# Designing a minibinder for a DUF5329 domain-containing protein

The target is a DUF5329 domain-containing protein from Pseudomonadota.

Target sequence: MRRVVAVLSSCCALAQAAPPPAPVQAEIDALLAGLQASGCEFQRNGRWHAGAEAVAHLQKKRDYLENRDAIRSTEDFIGLAASESSMSSQPYRVRCAGAEPVDSRAWLLQRLQELRRKKP

Starting binder sequence: SAEEIRRRLLEMRDSMLYPLEMAYMATDVLPGRVRRRIRRELMRMYRRVMRTAAELLEEVREWAES

A model of the two together, with the target as the first chain:
Amino acid sequence: MRRVVAVLSSCCALAQAAPPPAPVQAEIDALLAGLQASGCEFQRNGRWHAGAEAVAHLQKKRDYLENRDAIRSTEDFIGLAASESSMSSQPYRVRCAGAEPVDSRAWLLQRLQELRRKKP
Amino acid sequence: SAEEIRRRLLEMRDSMLYPLEMAYMATDVLPGRVRRRIRRELMRMYRRVMRTAAELLEEVREWAES
């Protein structure tokens, strides 16, 4: 009885919301700024959006997930917020001028690798 | 114009879909059976919004072509 109560209390304490680490926040900020600056379009729910509209949507999902303490890494953001519709599981897509559309997951992971390569 | 009506319908559709998507993600903390049951109902609502919007957009397209 006491051990069960103590475990439940510990689980409640572990449910505290906390912001992601500052380096993770900076990487997410850079990915979103890069999407907006890219001139590429972002597809969700069958509709193509300009970069600014796409960033606004992804920022709303980011804020929601961060308030739930669901984002601990940049890869968490890409996977949970920016890869696919949470409801339909259809991939989000990115379309840049002169190129075939690609999955948002792949596009963002490539941008993340480029970002990390430039760190001293 | 038909294009303006189409744009407003899509904006309204997306506004209705947003809270459904947020609620769907919020169920991630629930046990699998309860999560699946609630997600099933949210999916029904999502599909209805998508279907209704598609039907209205088709009617606007047909009107504009008549």
């Amino acid at each position: 009885m006491r051990r069960v109560v103590a475990v439940l209390s510990s689980c409640c304490a572990l449910a505290q919301a906390a912001p992601p680490p500052a380096p993770v926040q900076a990487e997410i900020d850079a990915l979103l700024a890069g999407l907006q600056a890219s001139g590429c379009e972002f597809q969700r729910n069958g509709r193509w959006h300009a970069g600014a509209e796409a960033v606004a949507h992804l920022q709303k999902k980011r804020d929601y997930l961060e308030n739930r303490d669901a984002i601990r890494s940049t890869e968490d953001f890409i996977g949970l917020a920016a890869s696919e519709s949470s409801m339909s599981s259809q991939p989000y897509r990115v379309r840049c001028a002169g190129a075939e559309p690609v999955d948002s997951r792949a596009w963002l992971l490539q941008r993340l690798q480029e970002l990390r390569r430039k760190k001293p | 114009s038909a294009e303006e009506i189409r744009r407003r319908l899509l904006e309204m559709r997306d506004s209705m879909l947003y809270p459904l998507e947020m609620a769907y993600m919020a169920t991630d903390v629930l046990p699998g059976r309860v999560r699946r049951r609630i997600r099933r109902e949210l999916m029904r609502m999502y599909r209805r919004v998508m279907r209704t919007a598609a039907e209205l957009l088709e009617e606007v397209r047909e009107w504009a072509e008549s």

All structures and binding effects described here are computed, and only experiments could confirm them.

## The binder's first helix and its neighbors

What happens when the starting binder takes Glu21Leu, Met25Ser and Leu42Tyr together?

Predicted affinity falls, and the mutant cannot be placed reliably on the target. In the starting design, binder Glu21 rests against target Met87, which Leu42 only grazes. Binder Met25 lies among target Lys61, Tyr64, Leu65 and Ser86. Serine is probably too short to fill that space, though any of the mutations could contribute. The starting design remains the baseline, the best design so far.

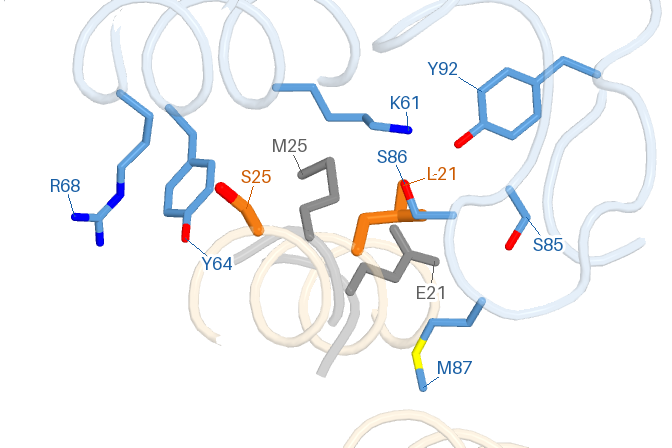
Glu21Leu and Met25Ser are laid onto the earlier pose near target Lys61, Tyr64, Ser86 and Met87, with old side chains gray, new ones orange and target residues blue. The close-ups each come from a single predicted structure, whose polar contacts are dashed; only those that persist from model to model count as bonds in the text.

How does the combination of Leu17Glu, Leu20Gly and Ala26Asp fare?

Predicted affinity decreases, again without a trustworthy pose, and the baseline stands. Binder Leu17 normally leans on target Asn45 and Leu20 on target Met87, while Ala26 just brushes target Tyr64. The mutant exchanges both leucines' nonpolar surface for a charge and a flexible glycine, which may cost both packing and helix stability.

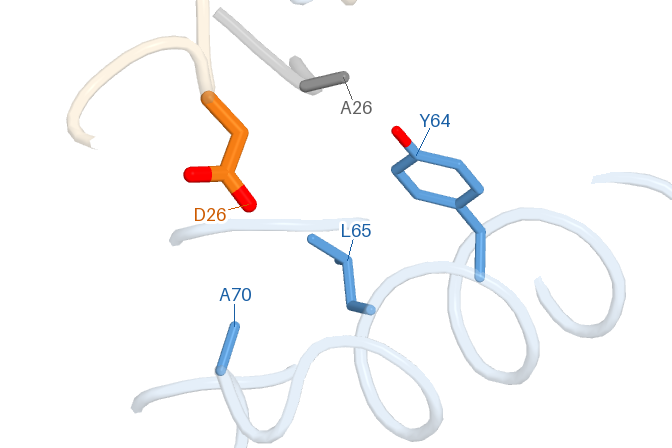
Ala26Asp is laid onto the earlier pose beside target Tyr64, Leu65 and Ala70.

What do Leu10Trp and Tyr18Asp do as a pair?

Predicted affinity rises sharply, making this mutant the new baseline. Binder Trp10 lies against target Arg47 as the leucine did, but offers a broad aromatic face, a common partner for arginine. At binder position 18, a tyrosine resting on target Lys60 gives way to an aspartate that forms a salt bridge with target Arg44. Both changes plausibly suit this positively charged patch, and their shares cannot be separated. The backbone hydrogen bond to target Tyr64 also shifts from binder Met22 to Met25.

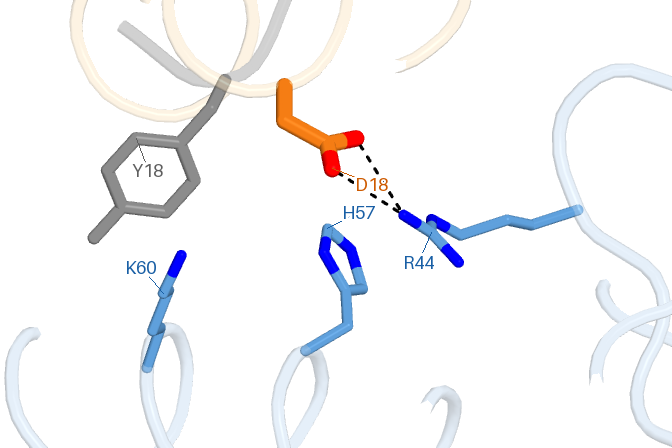
Tyr18Asp is shown with target Arg44, His57 and Lys60.

## The second helix and the middle of the first

What is the effect of Glu55Arg with Glu62Arg?

Predicted affinity holds about steady, so neither mutation is kept. Both positions lie in the binder's second helix and make no lasting contact with the target as glutamate or as arginine. That probably explains why reversing their charge matters so little.

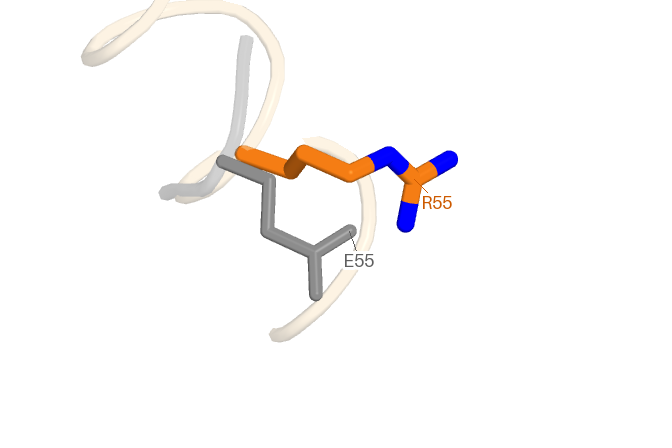
Glu55Arg is shown, with no target residue near enough to draw.

And Pro19Ser on its own?

Predicted affinity increases, and Ser19 joins the baseline. Neither proline nor serine at this binder position touches the target consistently, so the effect appears indirect. Proline lacks the backbone NH needed for regular helical hydrogen bonding, and replacing it may let the first helix settle differently. Binder Asp14 now nestles against target Arg47. Binder Glu21 gains a hydrogen bond and close contact with target Ser85, while giving up its packing with Met87 and its hydrogen bond to Tyr92.

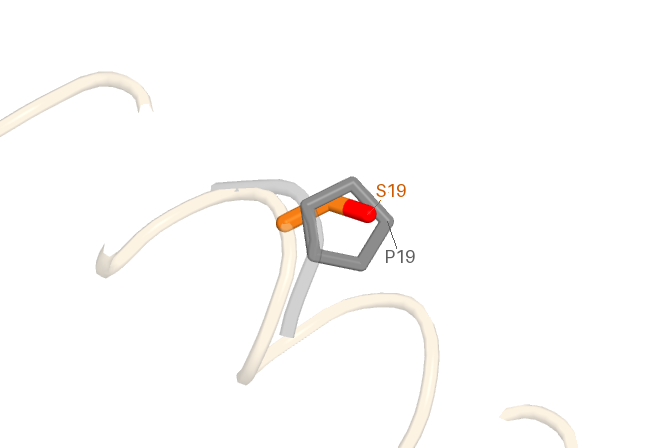
Pro19Ser is shown, with no target residue within drawing range.

## Around target Tyr64, Ser86 and Met87

How does the design respond to Met25Phe?

A fall in predicted affinity leaves the baseline in place. Binder Met25 reaches target Lys61, Tyr64, Leu65 and Ser86. Phenylalanine keeps Lys61 and Tyr64 but loses the others, along with the backbone hydrogen bond to Tyr64. Binder Glu21 also loses contacts with target Ser86 and Met87, although Val29 gains one with target Arg68. A rigid ring seems to fit this space less well than a flexible methionine.

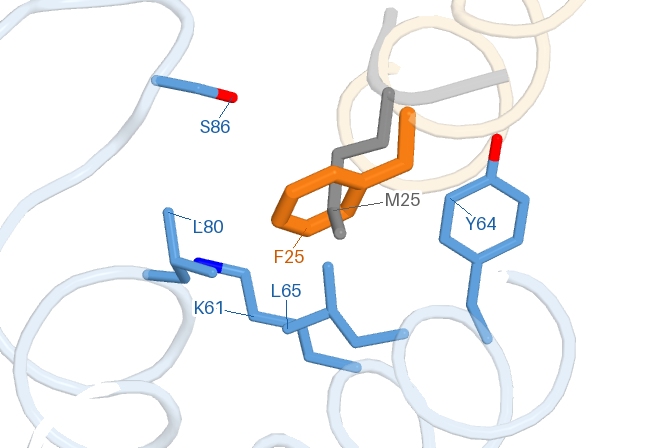
Met25Phe is shown among target Lys61, Tyr64, Leu65 and Ser86.

What follows from Arg13Leu together with Tyr24Asn?

Predicted affinity falls steeply, and the mutant is set aside. Binder Arg13 donates a hydrogen bond to the backbone of target Asn45, despite sitting near the like charge of target Arg47. Leucine removes that possible repulsion but makes no stable contact. Binder Asn24 still touches target Met87, but replaces the tyrosine's packing against Ser86 with a hydrogen bond to its backbone. Binder Leu20 also slips off Met87. New salt bridges from binder Asp14 to target Arg44 and from Asp18 to target Lys60 evidently do not compensate.

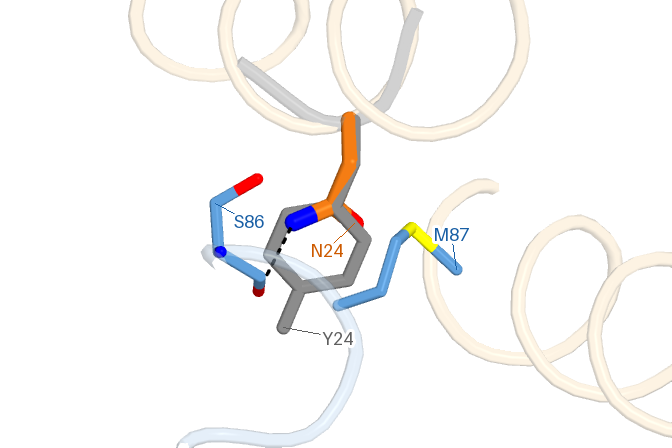
Tyr24Asn is shown beside target Ser86 and Met87.

Where do Leu17Phe and Tyr24Thr take the design?

Predicted affinity decreases, so Leu17 and Tyr24 stay. Binder Phe17 still meets target Asn45, and Thr24 still meets target Ser86 and Met87, so the direct contacts do not explain the result. Threonine offers less surface than tyrosine and is less comfortable in a helix, which may matter. Elsewhere, losses include the contact between binder Met25 and target Ser86, while binder Asp18 gains a salt bridge with target Lys60.

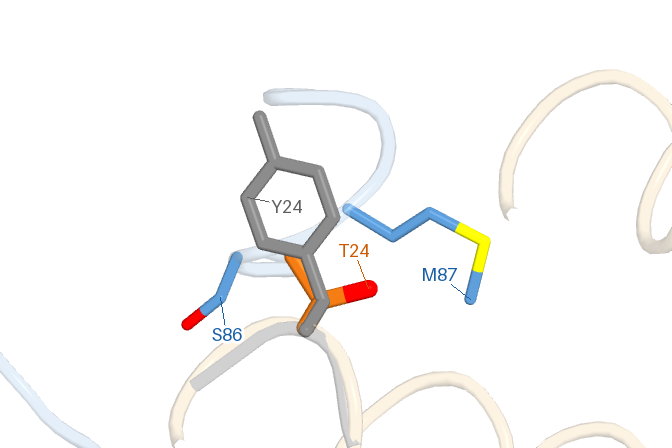
Tyr24Thr is shown next to target Ser86 and Met87.

What does Met25Thr do by itself?

It brings a large decrease in predicted affinity and is discarded. Binder Thr25 retains only its packing against target Tyr64, losing Lys61, Leu65, Ser86 and the backbone hydrogen bond. Binder Glu21 also loses its packing with target Lys61 and its hydrogen bond to the Met87 backbone. Taken with the phenylalanine result, this suggests that the site needs both reach and flexibility.

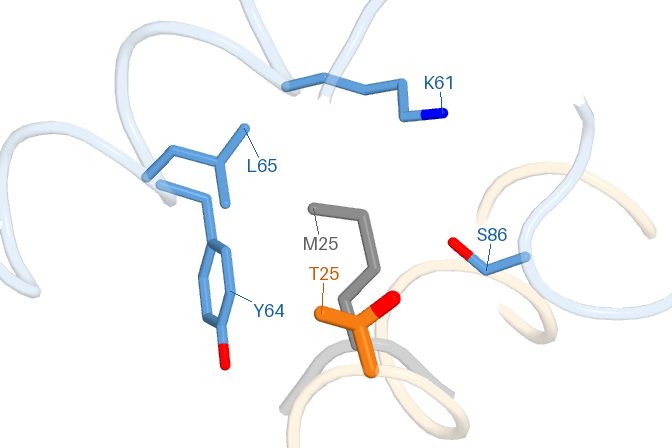
Met25Thr is shown with target Lys61, Tyr64, Leu65 and Ser86.

What comes of Val29Gly?

Predicted affinity is essentially unchanged, and the baseline keeps its valine. Binder Val29, in the loop between the helices, only skims target Arg68, so glycine has little to lose. Binder Asp14 and Asp18 pick up contacts with target His49 and His57, respectively, without a clear benefit.

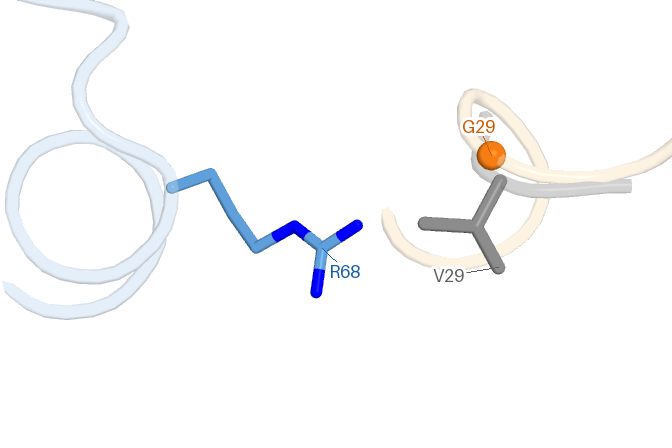
Val29Gly is shown near target Arg68.

How does Met25Phe behave alongside Met50Phe?

Predicted affinity falls, and neither mutation is carried forward. Binder Phe50 settles against target Asn45, which the methionine hardly reached. Binder Phe25 keeps the backbone hydrogen bond to target Tyr64 this time, but again misses Leu65 and Ser86. Since Met25Phe alone also lowers predicted affinity, that missing packing is a likely cause.

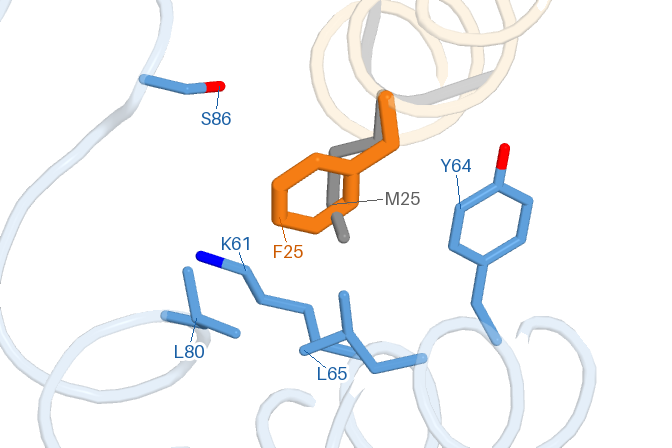
Met25Phe is shown amid target Lys61, Tyr64, Leu65, Leu80 and Ser86.

## Around target Asn45 and the ends of the interface

What results from combining Ala26Lys, Leu42Ser and Tyr46Arg?

Predicted affinity rises, and all three mutations enter the baseline. Binder Arg46 keeps the tyrosine's hydrogen bond to target Asn45 and its packing with Met87, and adds a hydrogen bond to Gln90. A long hydrogen-bond donor plausibly suits these amide side chains. Binder Ser42, though smaller than leucine, sits more closely against target Met87, and Lys26 lies on target Tyr64 as the alanine does in the previous baseline. Binder Asp28 gains a hydrogen bond and packing with Tyr64, while Met22 loses its contact there and Met25 its backbone hydrogen bond. No single mutation can be given the credit.

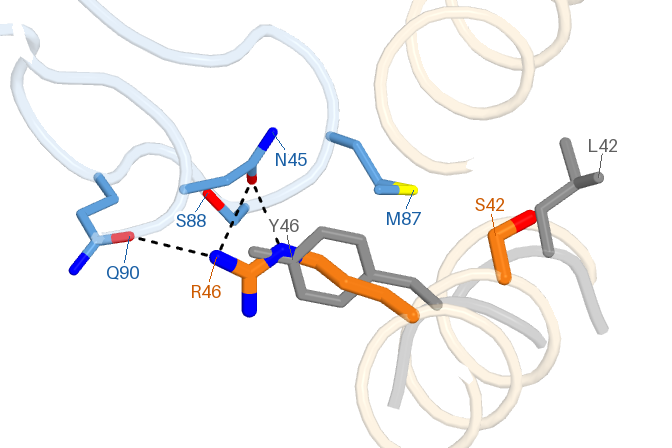
Tyr46Arg and Leu42Ser are shown with target Asn45, Met87, Ser88 and Gln90.

What about Trp10Phe, Arg46Phe and Met50Arg in one mutant?

Predicted affinity decreases markedly, so the baseline holds. Binder Phe10 still covers target Arg47, with a smaller ring. Binder Phe46 stays against target Met87 but cannot make the arginine's hydrogen bonds to Asn45 and Gln90. Binder position 50 merely shifts from grazing Asn45 to grazing Gln90. Binder Leu20, Arg39 and Ser42 also lose contacts with Met87, suggesting a looser hold on that target loop.

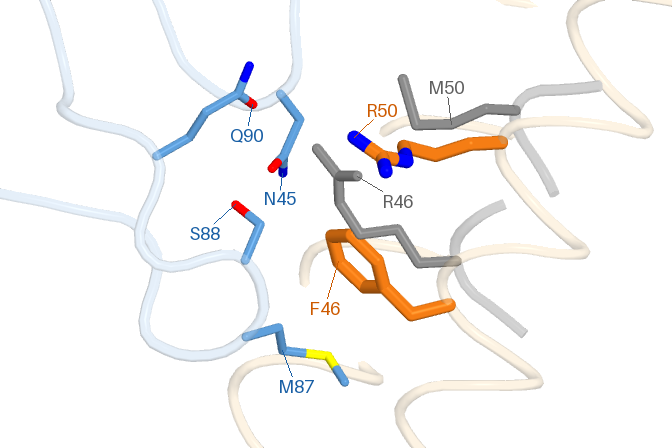
Arg46Phe and Met50Arg are shown near target Asn45, Met87, Ser88 and Gln90.

How do Trp10Glu, Asp18Glu and Lys26Ala work out together?

Predicted affinity falls a long way, and none of them is retained. Binder Glu10 stays against target Arg47 and adds a salt bridge to it. Binder Glu18 keeps the salt bridge to target Arg44, adds one to Lys60 and trades packing with His57 for a hydrogen bond. Binder Ala26 scarcely reaches target Tyr64, where the lysine lay. These contacts do not readily explain so large a fall. Exposed salt bridges may repay too little for the lost tryptophan and lysine surfaces.

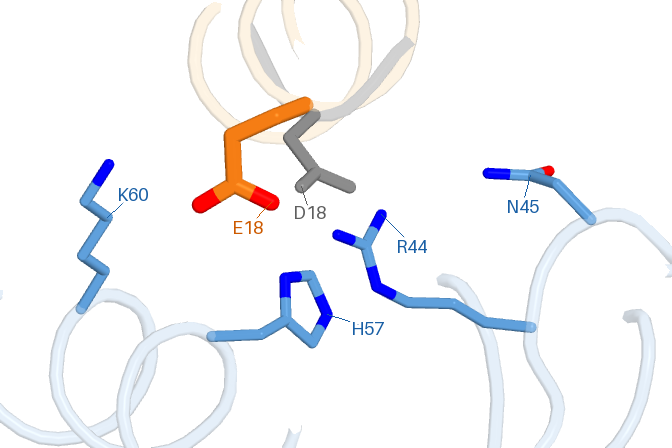
Asp18Glu is shown with target Arg44, Asn45, His57 and Lys60.

What happens with Asp18Trp and Arg46Ser?

There is a steep decrease in predicted affinity, and the baseline is unchanged. Binder Trp18 spreads across target Arg44, His57, Lys60 and Lys61 but gives up the aspartate's salt bridge, although binder Asp14 now pairs with Arg44. Binder Ser46 loses all of the arginine's contacts with target Asn45, Met87 and Gln90, presumably because it is too short. Either mutation, or both, could be responsible.

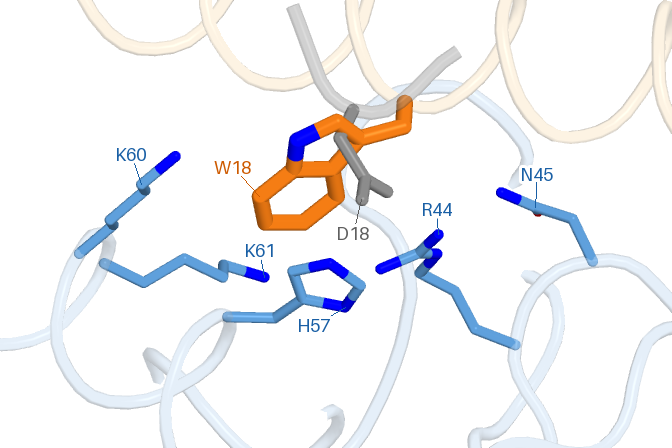
Asp18Trp is shown against target Arg44, His57, Lys60 and Lys61.

What is the outcome of Leu20Met paired with Asp28Glu?

Predicted affinity stays about level, and the mutations are not adopted. Binder Met20 takes over the leucine's nonpolar contact with target Met87. In the binder's loop, Glu28 loses the aspartate's hydrogen bond and packing with target Tyr64 and its salt bridge with Arg68. Binder Met25 also loses touch with target Ser86. These contacts may be worth little, or Met20 may offset their loss.

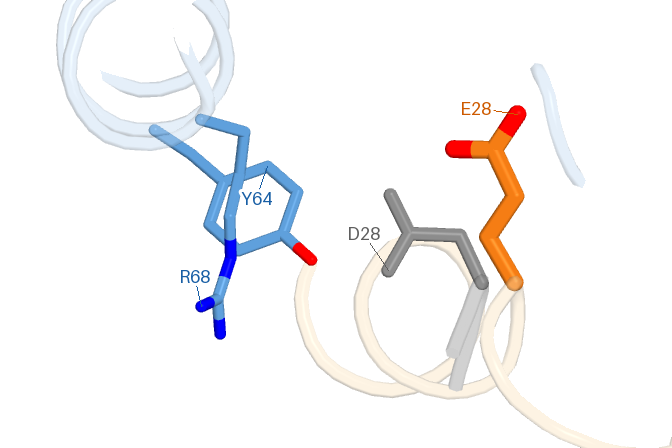
Asp28Glu is shown near target Tyr64 and Arg68.

What do Asp14Glu, Lys26Thr and Arg46Thr do in combination?

Predicted affinity falls heavily, no dependable pose emerges, and the mutant is dropped. In the baseline, binder Asp14 forms a salt bridge with target Arg47 and rests against it and His49. Binder Lys26 lies on target Tyr64, and Arg46 links target Asn45, Met87 and Gln90. Glutamate preserves the charge but alters the reach, while the threonines shorten long side chains. Without a pose, the cause remains uncertain.

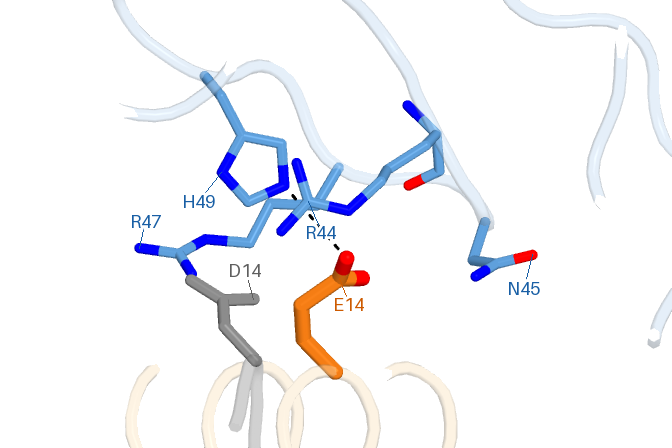
Asp14Glu is shown with target Arg44, Asn45, Arg47 and His49.

## The complete interface

The best design overall carries Leu10Trp, Tyr18Asp, Pro19Ser, Ala26Lys, Leu42Ser and Tyr46Arg. Its predicted affinity is far above that of the starting binder, and its interface is modelled with confidence.

Final binder sequence: SAEEIRRRLWEMRDSMLDSLEMAYMKTDVLPGRVRRRIRRESMRMRRRVMRTAAELLEEVREWAES

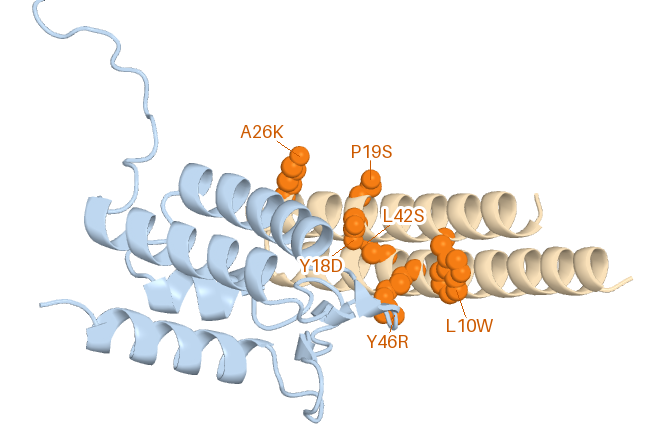
The final complex shows the target in pale blue and the binder in pale orange, with orange spheres for side chains that differ from the start.

Against the target's Arg44 and Arg47, the predictions favor a large aromatic residue at binder position 10 and short acidic residues at 14 and 18. Around target Asn45, they favor Arg13, Leu17 and a long hydrogen-bond donor, Arg46, that also reaches Gln90. The target's Ser85 to Met87 stretch is met by binder Glu21, Tyr24, a flexible nonpolar residue at 20 and a small one, serine, at 42, while binder Lys26 lies on target Tyr64. Most of these preferences come from combined mutations and are tentative.

The clearest predicted preferences, each tested alone, are for methionine at binder position 25, between target Lys61, Tyr64, Leu65 and Ser86, and for serine over proline at 19. Binder positions 29, 55 and 62 tolerate the changes tried. The predictions argue against short or rigid side chains at 25, against shrinking Trp10, Tyr24 or Arg46, and against assuming that extra salt bridges can replace lost packing.